A tyrosine on one of the target's helices marked the site, offering a broad ring for packing and a hydroxyl for hydrogen bonding on a surface rich in aspartates. The target was a Phage-Barnase-EndoU-ColicinE5/D-RelE like nuclease 3 domain-containing protein from Aerococcus, and the binder was a helical minibinder of 84 residues.

Target sequence: MKKILKLSKALLSQLGINVATRNVYMSKGLITHLKKRNHHNVLKYVDYVSSFIEDPDYIGNNPKVPNSFECIKILDENILVAVKLDKKGDYFYIASMYEITDAKLHRNIKSGRLKKFDNRKF

Starting binder: NEEEIEELSEELRELMRELLRLQIRQEKRAGRNSKAKRRAKARKKAVEAAQSMFASSEDLEGLERARRLIRRLLRAVREEERAQ

Predicted structure:
Amino acid sequence: MKKILKLSKALLSQLGINVATRNVYMSKGLITHLKKRNHHNVLKYVDYVSSFIEDPDYIGNNPKVPNSFECIKILDENILVAVKLDKKGDYFYIASMYEITDAKLHRNIKSGRLKKFDNRKF
Amino acid sequence: NEEEIEELSEELRELMRELLRLQIRQEKRAGRNSKAKRRAKARKKAVEAAQSMFASSEDLEGLERARRLIRRLLRAVREEERAQ
């Protein structure tokens, strides 16, 4: 596991996440996991995961997983980065990364599941 | 003055998006060419610095500095693209 960033208090507050840790880690096995899930088209973004979390276009909670969130970065693809809290609550980790369609992105924005993020406004 | 900051911030957000698109495309295109790869790696550090400068800027002066850096990097990556 490699530490890749520390989440801002503002980001966690916006997401309604109240936990002691703010550190995010990335497993050495992430690339292998993405290949197994047939997510080859986002492998070129793995070195940018920290910047996508620090400056996402949209963020939102994952409704199925407590203390988790998703970041969306809009580039050539719409890239979703899924971030989860470790089972013991000791750290956050990159659970997965994949492309989403424009239709799914727009639906989640319209429903309020994903909201614009602007870290500079606070 | 708040409207000017918001307008410039939206412009920079779009310029940064284009810069990231082009930088990542160039990184992929460089592949195993050692000279192109070294140039791409050096530029990646500058792109990250530009993103940080933009993100931390709270006034027009800071945003204008970030815009100048972003525009310079855009020219560099576009010229690299033409040379490829």

Every structure and outcome here was predicted by computation, and none was measured at the bench. Each trial made one or more replacements in the incumbent, the best design up to that point.

## Trial 1: R21M

Arg21, on the binder's first helix, lay against target Leu75, hydrogen-bonded to its backbone and formed a salt bridge with Asp76. With R21M, predicted binding was essentially unchanged, and the starting design remained the incumbent. Methionine rested on both target residues, suggesting that a flexible chain could serve here without a charge.

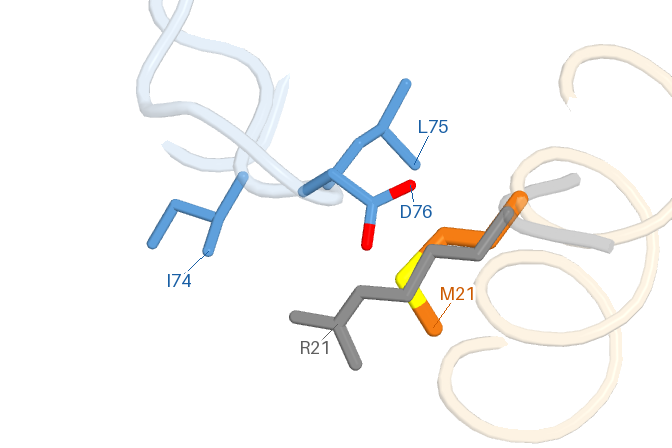
R21M beside target Ile74, Leu75 and Asp76, with the old side chain in gray, the new one in orange and target residues in blue. Only one of the repeated predictions is pictured each time, with dashes for its possible hydrogen bonds; some don't hold up in repeat predictions, and the text doesn't count them.

## Trial 2: A55E

A55E replaced an alanine on the binder's second helix that only grazed target Arg120. Computed binding went down. The glutamate lay near target Asp55, so repulsion between carboxylates was the likely cause.

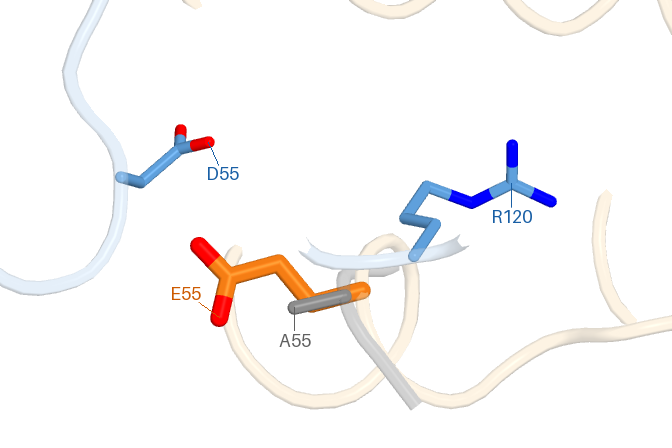
A55E with target Asp55 and Arg120.

## Trial 3: R21F

R21F put an aromatic ring in place of the arginine that met target Leu75 and Asp76. The variant was far less likely to bind, by the model, and could not be placed reliably on the target. Since methionine had been tolerated, the rigid ring was a more plausible culprit than the missing charge.

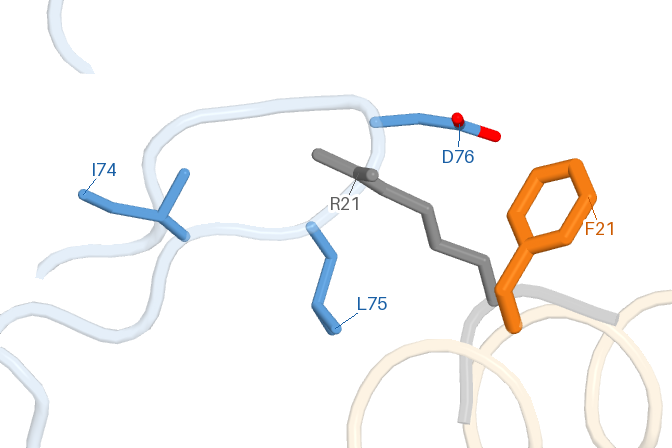
R21F with target Ile74, Leu75 and Asp76.

## Trial 4: L20I

Leu20, on the binder's first helix, nestled against target Tyr48 and Leu75 before L20I exchanged it for its isomer. Predicted binding was greatly reduced. Isoleucine kept the same partners, but binder Arg25 lost its salt bridge to target Asp76, and binder Arg13 approached the like charge of target Lys73. Branching nearer the backbone may have shifted the helix, although the contacts did not fully explain so large a loss.

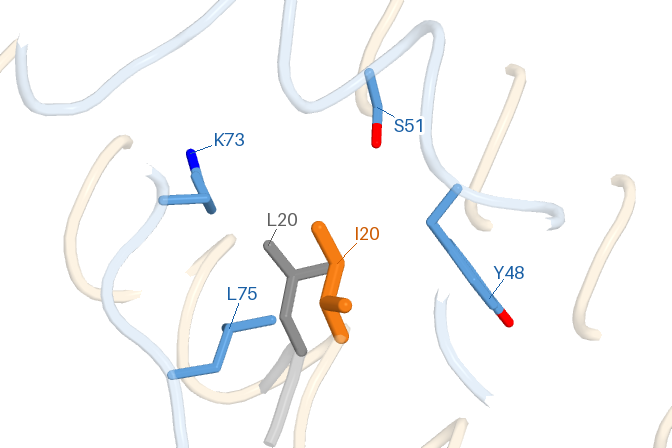
L20I with target Tyr48, Ser51, Lys73 and Leu75.

## Trial 5: E6D, R17H, R21W, Q23I

These replacements all fell on the binder's first helix. Glu6 had sat near target Asp118, and Arg17 had paired with target Asp57 while hydrogen-bonding to the Ile74 backbone. Arg21 had held target Leu75 and Asp76, and Gln23 had skimmed target Tyr48.

Computed binding fell steeply, and no dependable complex emerged. Tryptophan may have repeated the trouble with phenylalanine at position 21, but its share could not be separated.

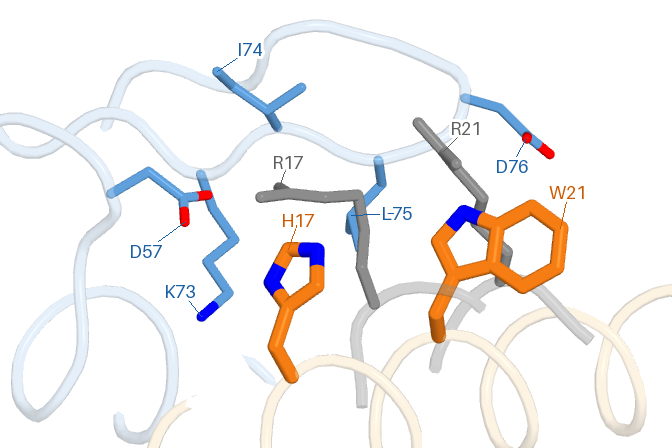
R17H and R21W with target Asp57, Lys73, Ile74, Leu75 and Asp76.

## Trial 6: R13N, L20H, R21L, E27V

Binder Arg13 had formed a salt bridge with target Asp118, Leu20 and Arg21 had shared target Leu75, and Glu27 had hydrogen-bonded to target Tyr48. Replacing them together was expected to reduce affinity severely. The model found no convincing arrangement, perhaps because polar links and hydrophobic packing were disturbed at once.

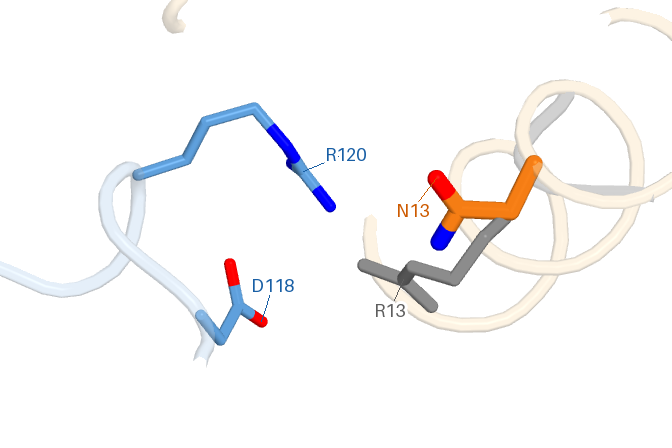
R13N with target Asp118 and Arg120, the variant superimposed on the earlier design's pose.

## Trial 7: R17N

R17N shortened the binder side chain that paired with target Asp57 and reached the Ile74 backbone. Predicted binding held about level, and the incumbent stayed. Asparagine hydrogen-bonded to target Asp57 and Lys73 and touched Leu75, while binder Arg21 traded its earlier polar links for the target's Ile74 backbone. This rearranged network apparently compensated for the lost salt bridges.

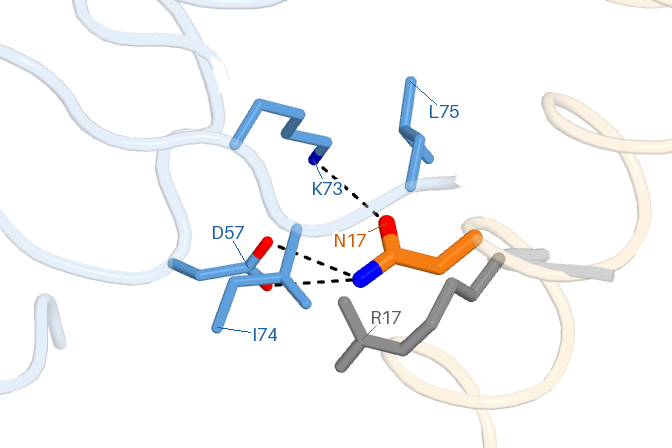
R17N with target Asp57, Lys73, Ile74 and Leu75.

## Trial 8: R25Y

Arg25, on the binder's first helix, formed a salt bridge with target Asp76. R25Y left the design less likely to bind, by the model. Tyrosine found no lasting partner, and contacts gained by the second helix seemingly failed to repay the lost charge pair.

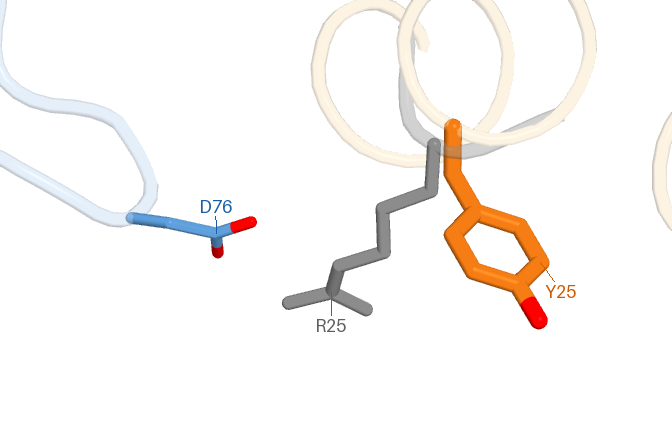
R25Y with target Asp76.

## Trial 9: E2R

E2R reversed the charge of a residue near the binder's amino terminus that had no stable contact with the target. Computed binding went up, and the variant became the incumbent.

Arg2 lay against Phe122, the target's last residue. Binder Gln51 also met target Asp55, and the backbone of binder Phe54 bonded to target Arg120, though that bond had appeared without benefit in earlier trials. The ring contact was a plausible source of the gain, since arginine's flat, cationic end suits an aromatic face.

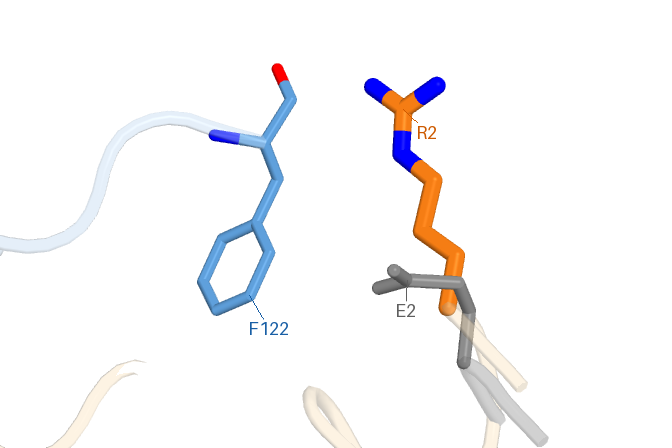
E2R with target Phe122.

## Trial 10: I5Y, R13S, F54W, L63Y

Binder Ile5 had rested on target Phe122, and Arg13 had paired with target Asp118. Binder Phe54 had pressed on target Arg120, which Leu63, on the third helix, only brushed. With all four replaced, predicted binding was reduced.

Both tyrosines met target Phe122, while the serine and tryptophan reached target Asp55. However, binder Leu20 left target Leu75 and binder Arg21 lost its polar links, suggesting that added bulk at one end unseated the middle of the interface.

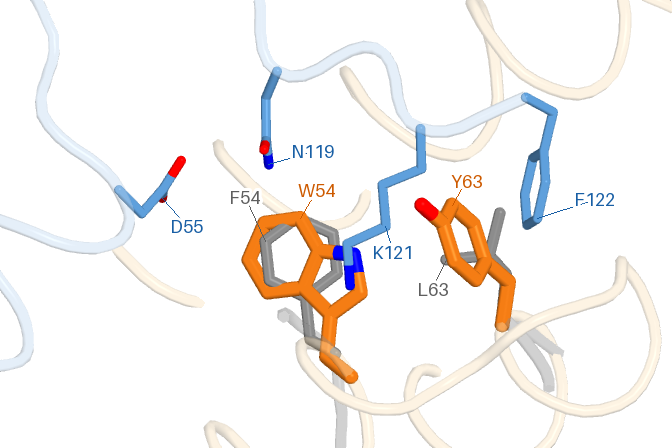
F54W and L63Y with target Asp55, Asn119, Lys121 and Phe122, the old binder superimposed on the new pose.

## Trial 11: L63F

L63F alone enlarged the binder leucine at the fringe of target Arg120. The replacement was expected to reduce affinity. The new ring reached target Phe122, but binder Phe54 and Ser57 lost their backbone hydrogen bonds to Arg120, and Phe54 its packing there. The aromatic contact probably cost more than it supplied.

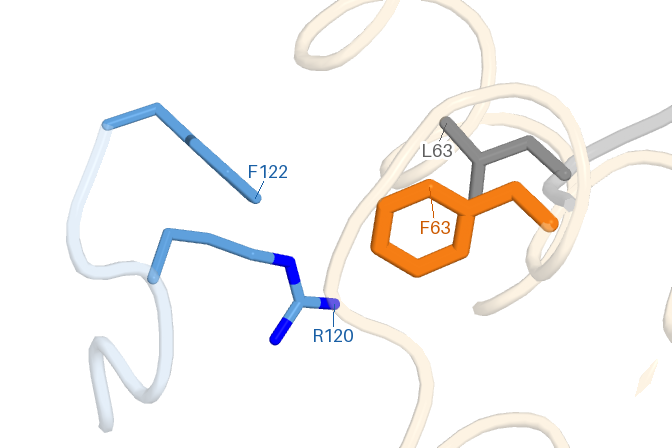
L63F with target Arg120 and Phe122.

## Trial 12: E48L

Glu48, on the binder's second helix, made only glancing contact with target Asp47. With E48L, predicted binding was improved, and the replacement joined E2R in the incumbent.

Leucine settled against target Tyr48, binder Lys44 gained a salt bridge to target Asp47, and binder Ser52 hydrogen-bonded to target Glu54. Covering the ring and withdrawing a carboxylate from an acidic neighborhood could both have helped.

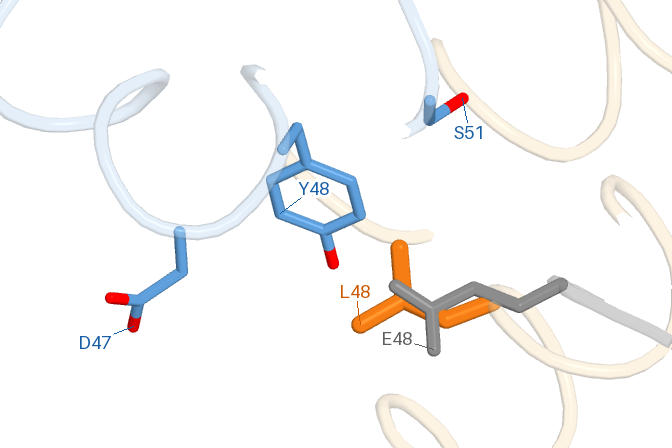
E48L with target Asp47, Tyr48 and Ser51.

## Trial 13: R21K

R21K kept the positive charge of the arginine that engaged target Leu75 and Asp76. Computed binding scarcely moved, so the incumbent was retained. Lysine preserved only the packing against Leu75, which reinforced the inference that arginine's polar links here were dispensable.

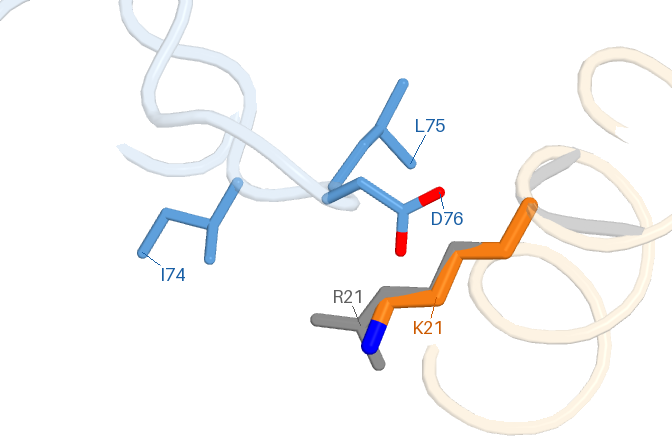
R21K with target Ile74, Leu75 and Asp76.

## Trial 14: F54I

F54I removed a binder ring that leaned on target Asp55 and Arg120. The variant was about as likely to bind, by the model, and was not adopted. Isoleucine merely brushed target Lys121, but a new backbone hydrogen bond from binder Ala55 to that lysine may have offset the lost contacts.

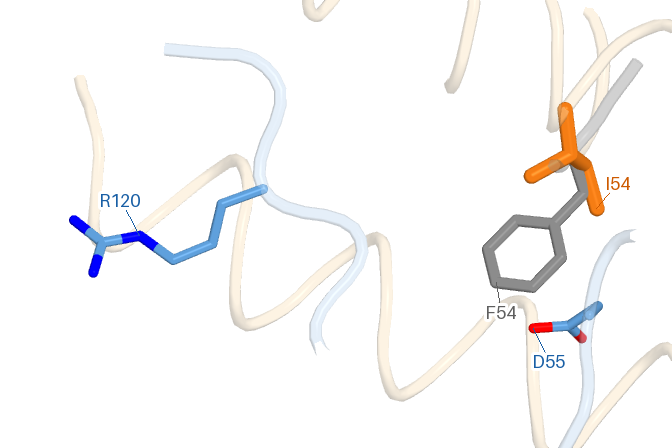
F54I with target Asp55 and Arg120.

## Trial 15: R13H, R25E, L48Y, L63E

Binder Arg13 and Arg25 had paired with target Asp118 and Asp76, respectively, while Leu48 covered target Tyr48 and Leu63 lay at the edge of target Arg120. After the combined replacement, predicted binding was sharply reduced, with no trustworthy placement of the binder. Trading positive charges for negative ones against an acidic surface was a likely cause, though no replacement was isolated.

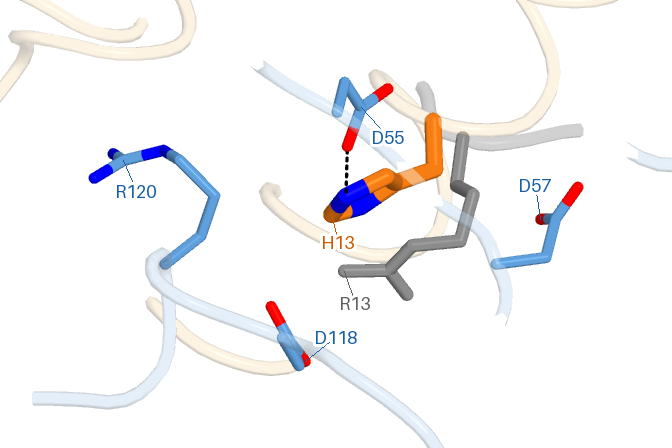
R13H with target Asp55, Asp57, Asp118 and Arg120.

## Trial 16: I24S

Ile24, on the binder's first helix, fitted against target Lys44, Tyr45 and Tyr48, and I24S made it small and polar. Computed binding dropped a long way. Serine touched only Tyr45, and binder Leu20 lost contact with target Leu75, implying that hydrophobic bulk here also steadied the neighboring turn.

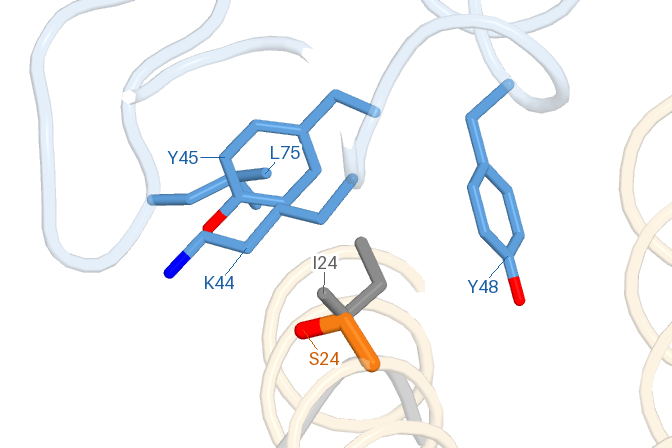
I24S with target Lys44, Tyr45, Tyr48 and Leu75.

## Trial 17: S57E

S57E altered a binder loop residue whose backbone hydrogen-bonded to target Arg120. It was expected to leave affinity much the same, and the incumbent stood. The bond persisted, presumably because it did not depend on the side chain.

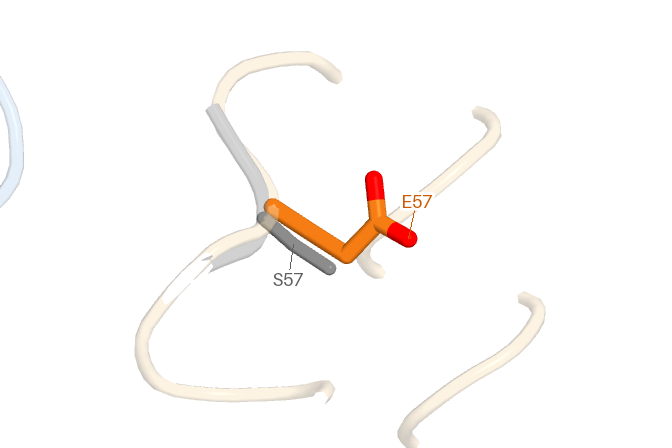
S57E, with no target residue near enough to be drawn.

## Trial 18: E6R, R21K, R29A, Q51S

In the incumbent, Glu6 and Arg29 had no persistent target partners, Arg21 engaged target Leu75 and Asp76, and Gln51 hydrogen-bonded to target Ser51. Together the replacements made the design more likely to bind, by the model, and all were carried forward.

Arg6 lay on target Phe122, as binder Ser9 now did, and binder Leu63 closed on target Arg120. Lys21 kept the Leu75 packing, the new serine kept the bond to target Ser51, and Ala29 stayed free. Fuller coverage of Phe122 might have explained the gain, but only R21K had been tried alone, with little effect.

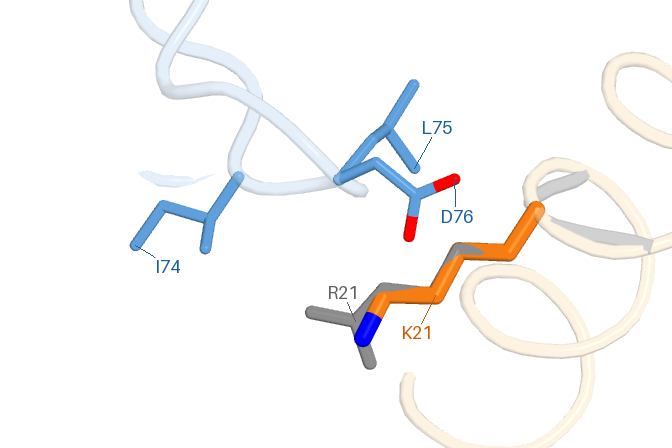
R21K alongside target Ile74, Leu75 and Asp76.

## Trial 19: I24V

I24V trimmed a carbon from the binder side chain that met target Lys44, Tyr45 and Tyr48. Predicted binding was about unchanged, and isoleucine stayed. Unlike serine, valine kept all these partners, so a branched hydrophobic group appeared to suffice.

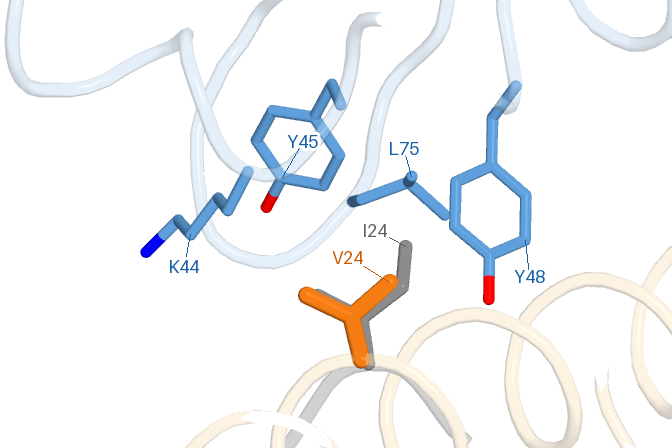
I24V with target Lys44, Tyr45, Tyr48 and Leu75.

## The final design and the site's preferences

The best design came from trial 18 and carried E2R, E6R, R21K, R29A, E48L and Q51S. Its predicted binding was greatly improved over the start, and its interface was modelled with confidence.

Final binder: NREEIRELSEELRELMRELLKLQIRQEKAAGRNSKAKRRAKARKKAVLAASSMFASSEDLEGLERARRLIRRLLRAVREEERAQ

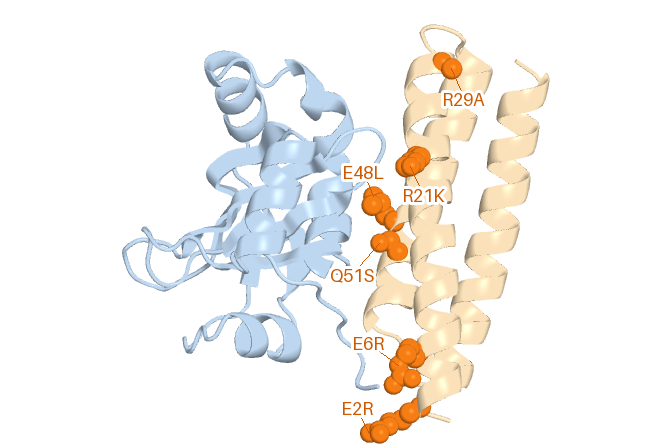
The final complex, with the target in pale blue, the binder in pale orange and side chains that differ from the start as orange spheres.

The predictions favored a hydrophobic center over target Tyr45, Tyr48 and Leu75, supplied by leucine at binder positions 20 and 48 and isoleucine or valine at 24. Position 21 accepted flexible arginine, lysine or methionine. Around this center, binder Arg13, Arg17, Arg25 and Lys44 answered the target's aspartates, although asparagine also served at 17. At the target's tail, the favored design gathered Arg2, Ile5, Arg6 and Ser9 around Phe122 and held target Arg120 through the backbone of binder positions 54 and 57, where side chains were more negotiable.

The predictions disfavored isoleucine at binder position 20, an aromatic ring at 21 or 63, serine at 24, tyrosine at 25 and a carboxylate at 55. Modelled affinity gained most reliably when little-used acidic positions gave way to side chains that reached the target's aromatic rings while leaving the center intact.